Biochemist: Our starting design is a nanobody against a transcriptional repressor from Pseudomonadota.

The target sequence: MNADQLIRHAHGRVTPARTRVLTTLLDAERALTHLEVAERLAPAVALDRVTLYRTLDWLVEQALAHRVAGEDRTWRFNASPGGAPAHHAHFNCTRCGQIFCIEALTPALALQLPPDFHAQQIELSIKGLCAGCNPA

The starting nanobody: ELQLVESGGGLVQAGGSLTVSCAASGFTFSGAMMFWSRQAPGKERELVATIHSNGNTNYADTVKGRFTISRDNAKNTLYLQMNSLKPEDTAMYYCARLKVRFSPKWYWGQGTQVTVSG

The predicted pose of the binder on its target:
Amino acid sequence: MNADQLIRHAHGRVTPARTRVLTTLLDAERALTHLEVAERLAPAVALDRVTLYRTLDWLVEQALAHRVAGEDRTWRFNASPGGAPAHHAHFNCTRCGQIFCIEALTPALALQLPPDFHAQQIELSIKGLCAGCNPA
Amino acid sequence: ELQLVESGGGLVQAGGSLTVSCAASGFTFSGAMMFWSRQAPGKERELVATIHSNGNTNYADTVKGRFTISRDNAKNTLYLQMNSLKPEDTAMYYCARLKVRFSPKWYWGQGTQVTVSG
Repeated sequence: MNADQLIRHAHGRVTPARTRVLTTLLDAERALTHLEVAERLAPAVALDRVTLYRTLDWLVEQALAHRVAGEDRTWRFNASPGGAPAHHAHFNCTRCGQIFCIEALTPALALQLPPDFHAQQIELSIKGLCAGCNPA
Repeated sequence: ELQLVESGGGLVQAGGSLTVSCAASGFTFSGAMMFWSRQAPGKERELVATIHSNGNTNYADTVKGRFTISRDNAKNTLYLQMNSLKPEDTAMYYCARLKVRFSPKWYWGQGTQVTVSG
């Protein structure tokens, strides 16, 4: 499903800003900062900073994207094209600092929670070396 | 349909230079992490060089200082400049892409042969 179809399924108005920002996130193999999104848009269209922040916020509000914080305390954004996934799996590369979203990963595990604790969502964070930083 | 097509391989004398290239299609090249790997006869495939979408690079120790990976996002083309070639650099050189999201998988080209004599 492309960006326009996803925006329509979220009952949103399709605008150039929404389409271009969501497409950029869908095409990325990693989570992107505001600056990185802007840089990838610049060859075709430059959005002003306010419009970019507003668009990202809207995409997050509609669950078309989600935020993840890097170790540098900078927000990064991933597309969430299937809506609200049952789990979030992120791989944090300890060398390059990039964060990769792993959608197909399913935790294989029964949770042993204290009495009367009820899980609503499971987030998996993995730290290691990505393929680009582990050449051998 | 994702395609990776290498070219520019050939026979070169030791100490010589060669550039191989990879034409990519069927995905957003500028957002992808791209790789060069090689496989010599009877040996395991070895990752040679990596270039991230932001341009950051990484190299195997065996080629550091001699090889340079680069990309041209306007032409959807990946390059490997190989200098100071040695007979042990003789291998089939493969362009590769790792798809991380939505059914993660390695994609490989068919390869281009580099043969270093002398």

How does it sit?

Structural biologist: Its pose, like every structure and change in binding we discuss, is computed rather than measured. Numbering runs sequentially along each chain, without an antibody scheme.

The binder's CDR3 lies against acidic target loops: R97 pairs with target E29, R101 pairs with target E103, and V100 rests on target F100. In CDR2, S53 hydrogen-bonds to target R30 and R40. Binder F35, T50 and H52 gather around the target loop carrying A131 and G132.

Biochemist: Say we engineer N56R into the binder. Gain, loss, or no real change in predicted binding?

Structural biologist: No real change, so the starting design remains the current lead. N56, in CDR2, has no stable partner. Arginine reaches target C96 but also comes near the positive target R95, so repulsion may cancel the added packing.

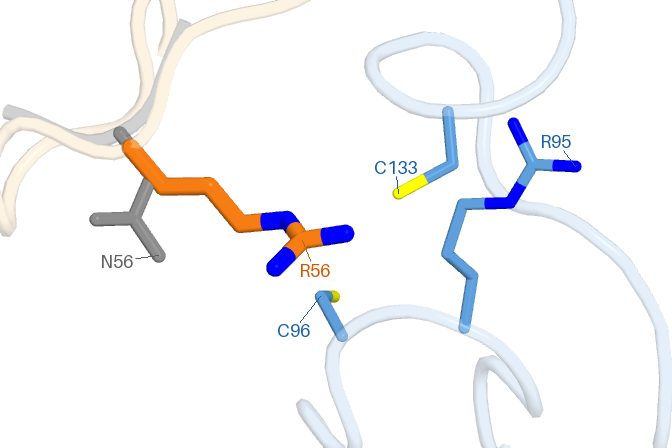
N56R with target R95, C96 and C133; close-ups show the old side chain in gray, the new one in orange and target residues in blue. These views use one predicted model apiece and draw its polar contacts as dashes; the discussion ignores those that don't recur across predictions.

Biochemist: Is the G31D/R101H variant predicted to enhance binding?

Structural biologist: No, it is predicted to reduce it. G31, in CDR1, only grazes target E29 and R40, while R101 makes its salt bridge and hydrogen-bonds to the backbone of target A79. A shorter, mostly neutral histidine would struggle to do that, but the variant has no reliable pose and either mutation could be responsible.

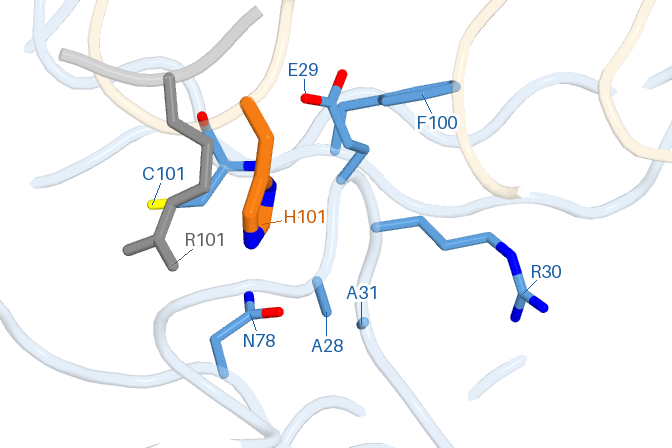
R101H amid target residues including E29, N78 and C101.

Biochemist: For R97Y/R101S, which way does binding move?

Structural biologist: Downward: predicted binding deteriorates. These CDR3 arginines supply the positive charges facing target E29 and E103, and both replacements are neutral. Lost charge pairing is a reasonable inference, though the variant cannot be placed with confidence.

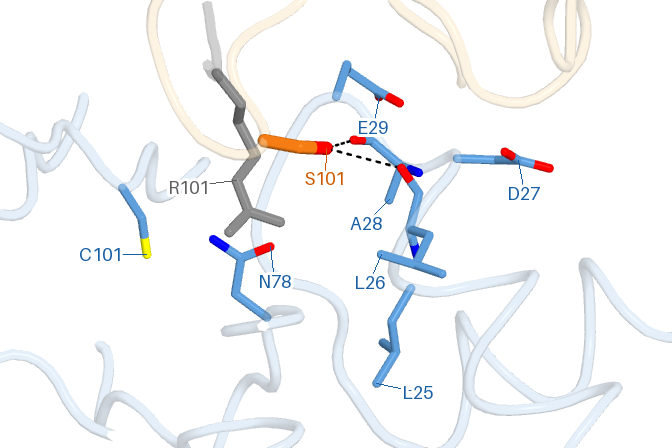
R101S with target residues including D27, E29, N78 and C101.

Biochemist: True or false: N58Q/V100N is expected to bind less tightly than the current lead.

Structural biologist: True, the prediction is weaker binding. N58, in CDR2, hydrogen-bonds to the backbone of target G132 and touches target P135, while V100 leans on target F100. Glutamine may be too long, or asparagine too polar beside an aromatic ring. Without a dependable pose, both remain guesses.

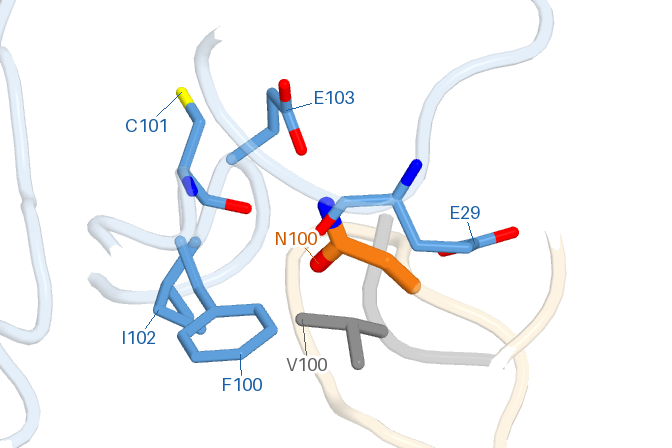
V100N laid onto the earlier design's pose, with target E29 and F100 through E103.

Biochemist: Suppose we put in V100I alone. Gain, loss, or no real change?

Structural biologist: No real change is predicted, and the lead stands. Isoleucine keeps the backbone hydrogen bond to target E29 and the contact with target F100, adding some packing against E29. It seems to do much the same job as valine.

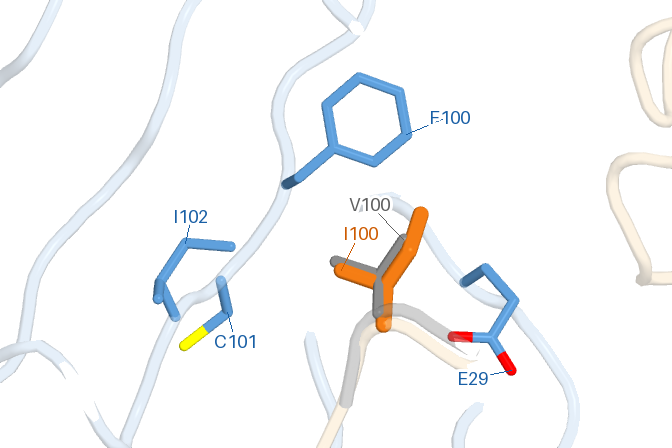
V100I with target E29, F100, C101 and I102.

Biochemist: Does N54D enhance predicted binding?

Structural biologist: Yes, and it is carried into the current lead. N54, in CDR2, only brushes target R30 and Q98. Aspartate hydrogen-bonds to Q98, on a target strand, and binder H52 gains contact with target C96. A carboxylate is a good hydrogen-bond acceptor, and its charge may also suit the nearby R30.

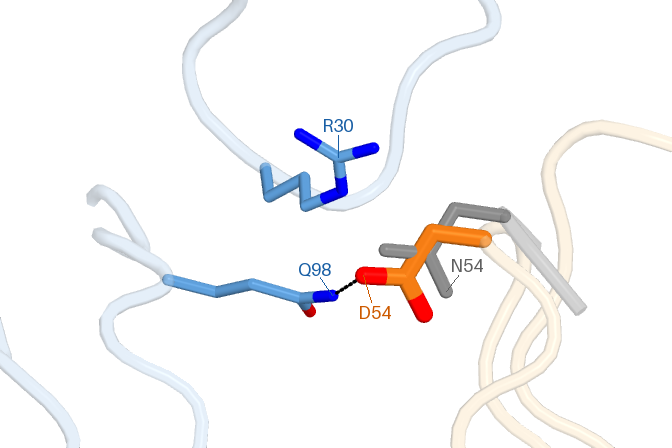
N54D with target R30 and Q98.

Biochemist: For R101Q, what is the direction of any change?

Structural biologist: Sharply downward in computed binding. In the lead, R101 bonds to the backbone of target A79, lies against target C101 and pairs with target E103. Glutamine can hydrogen-bond but is shorter and uncharged. No trustworthy pose emerges, yet this single mutation suggests that arginine's reach or charge matters.

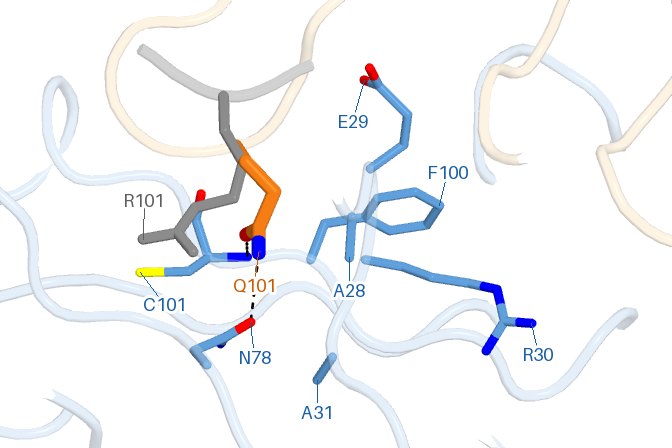
R101Q with target residues including E29, N78, F100 and C101.

Biochemist: True or false: V100L is predicted to bind less tightly than the current lead.

Structural biologist: True. Valine fits against target E29 and F100, whereas the leucine variant's placement is uncertain. Valine and the tolerated isoleucine both branch next to the backbone, and leucine branches farther out, so shape probably matters here as well as hydrophobicity.

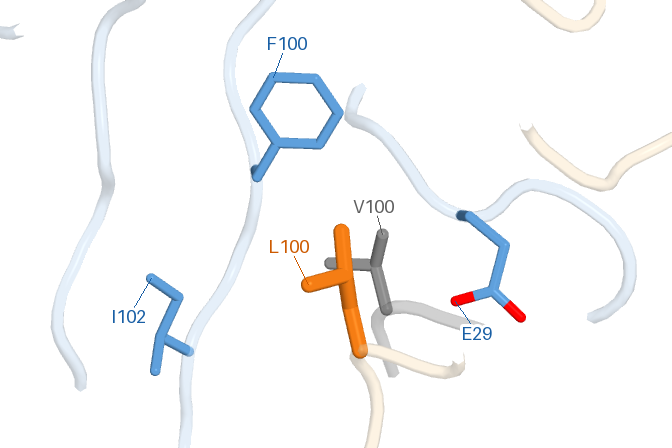
V100L with target E29, F100 and I102.

Biochemist: Say we introduce F35N. Gain, loss, or no real change?

Structural biologist: A large predicted loss. F35, in CDR1, covers target A131 and G132, whose small size lets a ring approach the loop's backbone. A small polar amide presumably cannot replace that surface, although there is no convincing pose to check.

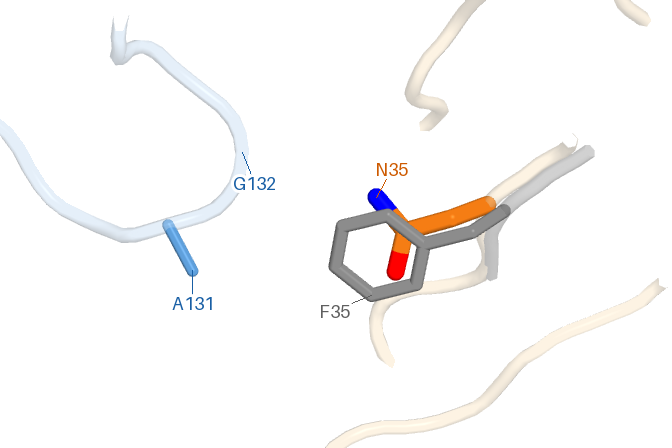
F35N with target A131 and G132.

Biochemist: Does F35S enhance modelled binding?

Structural biologist: No, it greatly reduces it. Again the pose is unresolved. Serine is smaller still, and would likely leave bare the patch of target A131 and G132 that phenylalanine covers.

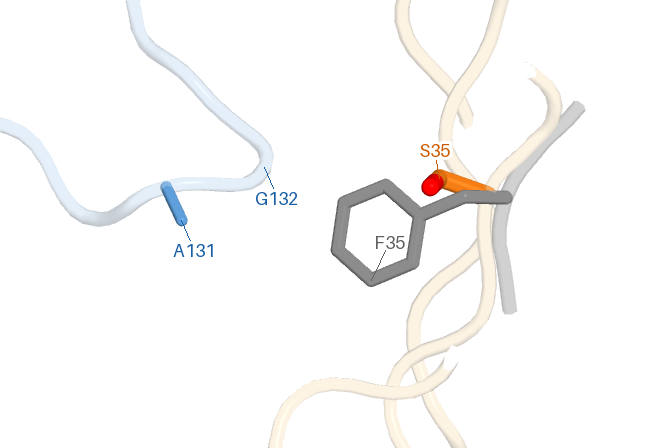
F35S with target A131 and G132.

Biochemist: And the direction of any change for S53D?

Structural biologist: Upward: predicted binding improves greatly, and D53 joins D54 in the current lead. Serine's hydrogen bonds to target R30, in a loop, and R40, in a helix, become salt bridges, and the aspartate also bonds to target Q98. Binder H52 loses its contacts with target C96 and Q98, and binder T28 its packing against target D27. Matching the basic patch with a negative charge apparently outweighs those losses.

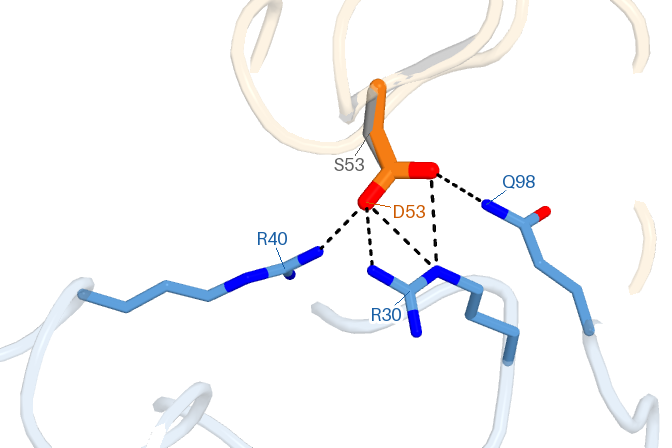
S53D with target R30, R40 and Q98.

Biochemist: True or false: N58R/R101G is expected to bind less tightly than the current lead.

Structural biologist: True, predicted binding is far weaker. R58 trades the hydrogen bond to target G132 for packing against target R95 and C133, bringing like charges together. G101 loses the bonds to target A79 and E103, and neighboring V100 loses its backbone bond to target E29. Both mutations look costly, and this step cannot separate them.

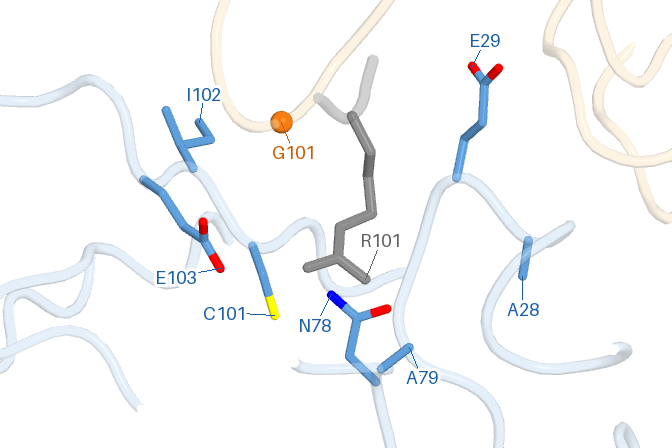
R101G with target residues including E29, A79 and E103.

Biochemist: Say we make R101T. Gain, loss, or no real change?

Structural biologist: A predicted loss. Threonine still touches target E29, but the backbone hydrogen bond there is gone, along with the bond to target A79 and the salt bridge to target E103. A short, neutral side chain seems unable to span this site.

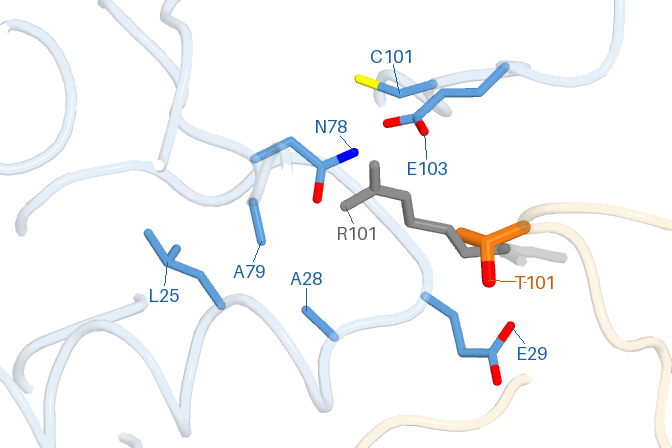
R101T with target residues including E29, N78, A79 and E103.

Biochemist: Does G31N/V100I enhance predicted binding?

Structural biologist: Yes, and both mutations enter the current lead. Where glycine hardly meets the target, N31 hydrogen-bonds to target D27, including its backbone, and to target R40. An amide can both donate and accept, which suits that acidic and basic pair. I100 keeps valine's contacts with target E29 and F100. Since V100I alone makes little difference in the starting design, N31 is the likelier contributor, though it is not assessed by itself.

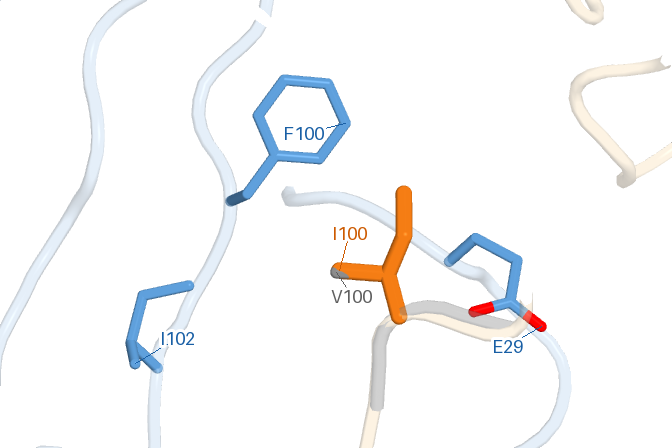
V100I with target E29, F100 and I102.

Biochemist: For N31P/R101W, which way does binding go?

Structural biologist: Steeply downward, by prediction. P31 touches target D27 but loses asparagine's hydrogen bonds. W101 keeps the backbone bond to target E29 and spreads over target N78, A79, C101 and E103, without the salt bridge or the bond to A79. Binder T28 and F102 also lose hydrogen bonds. Added packing apparently fails to repay the combined polar losses.

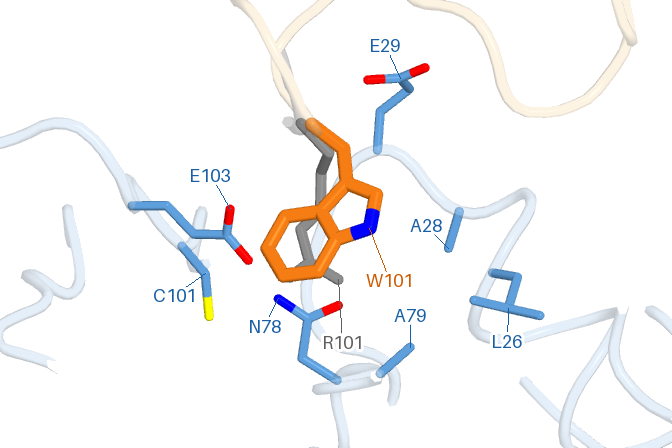
R101W with target residues including N78, A79, C101 and E103.

Biochemist: True or false: F35I is modelled to bind less tightly than the current lead.

Structural biologist: True. Isoleucine only skims target A131 and G132, and binder H52 loses contact with G132, although binder N31 and N58 gain packing elsewhere. Together with the asparagine and serine results, this suggests that the position needs the ring's breadth as well as its nonpolar character.

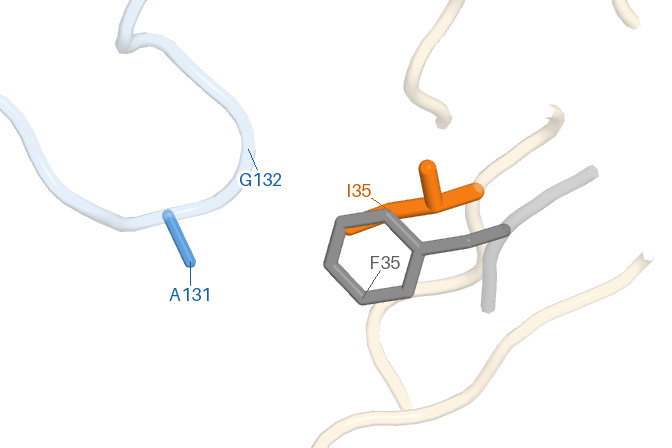
F35I with target A131 and G132.

Biochemist: Suppose we engineer in L98K/W106F. Gain, loss, or no real change?

Structural biologist: A large predicted loss. Both CDR3 residues have only marginal contact with target A131. K98 stays marginal, near target E29 and A131, and F106 has no lasting contact, so their own contacts don't explain it. However, binder I100 and R101 lose their backbone bonds to target E29, and binder F102 leaves target P81. Perhaps one or both original residues support the loop's shape.

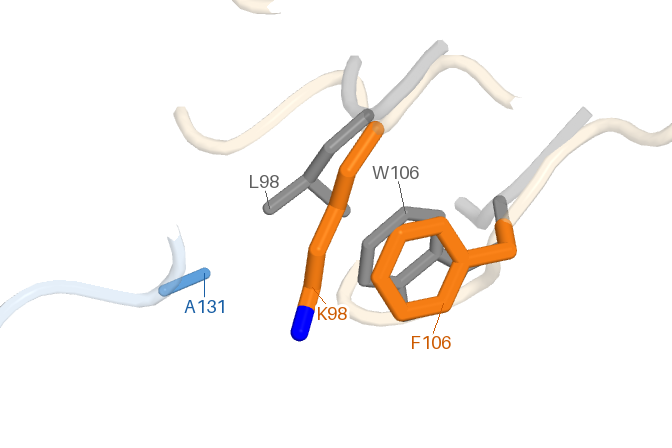
L98K/W106F with target A131.

Biochemist: Does D53N enhance computed binding?

Structural biologist: No, it reduces it severely. Asparagine retains only a hydrogen bond to target R30, giving up the salt bridges to target R30 and R40 and the bond to target Q98. Binder D54 and N58 lose their hydrogen bonds too. Asparagine is nearly aspartate's size, so charge is probably what counts.

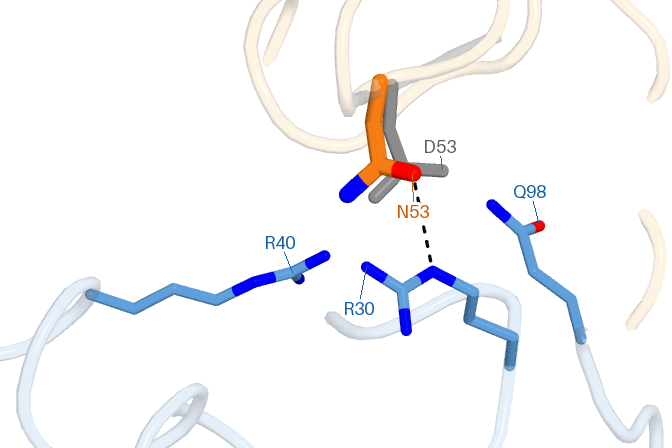
D53N with target R30, R40 and Q98.

Biochemist: Which design ranks best overall?

Structural biologist: The one carrying G31N/S53D/N54D/V100I. Its predicted binding is far better than the starting design's, and its interface is modelled with confidence.

Its sequence: ELQLVESGGGLVQAGGSLTVSCAASGFTFSNAMMFWSRQAPGKERELVATIHDDGNTNYADTVKGRFTISRDNAKNTLYLQMNSLKPEDTAMYYCARLKIRFSPKWYWGQGTQVTVSG

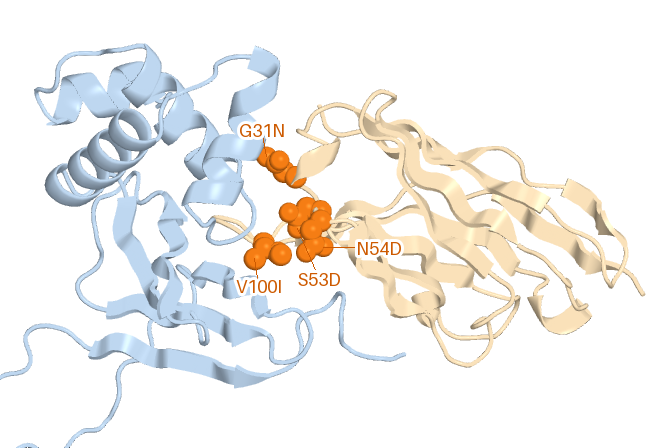
The whole final complex, with the target in pale blue, the binder in pale orange and the G31N/S53D/N54D/V100I side chains as orange spheres.

Biochemist: So what does this target want from a binder?

Structural biologist: The predictions favor matching each charged patch. In CDR2, that means aspartate at 53 facing target R30 and R40, with another at 54 bonding to target Q98. In CDR3, it means arginine at 101 reaching target A79 and E103. Binder R97 pairs with target E29, though its contribution is not isolated.

They also favor phenylalanine at 35 over target A131 and G132, valine or isoleucine at 100 against target F100, and probably asparagine at 31 between target D27 and R40.

They argue against a neutral residue at 53, a smaller one at 35, leucine at 100 and replacing R101. They also warn against changing binder L98 and W106 together, since residues that scarcely meet the target may still position those that do.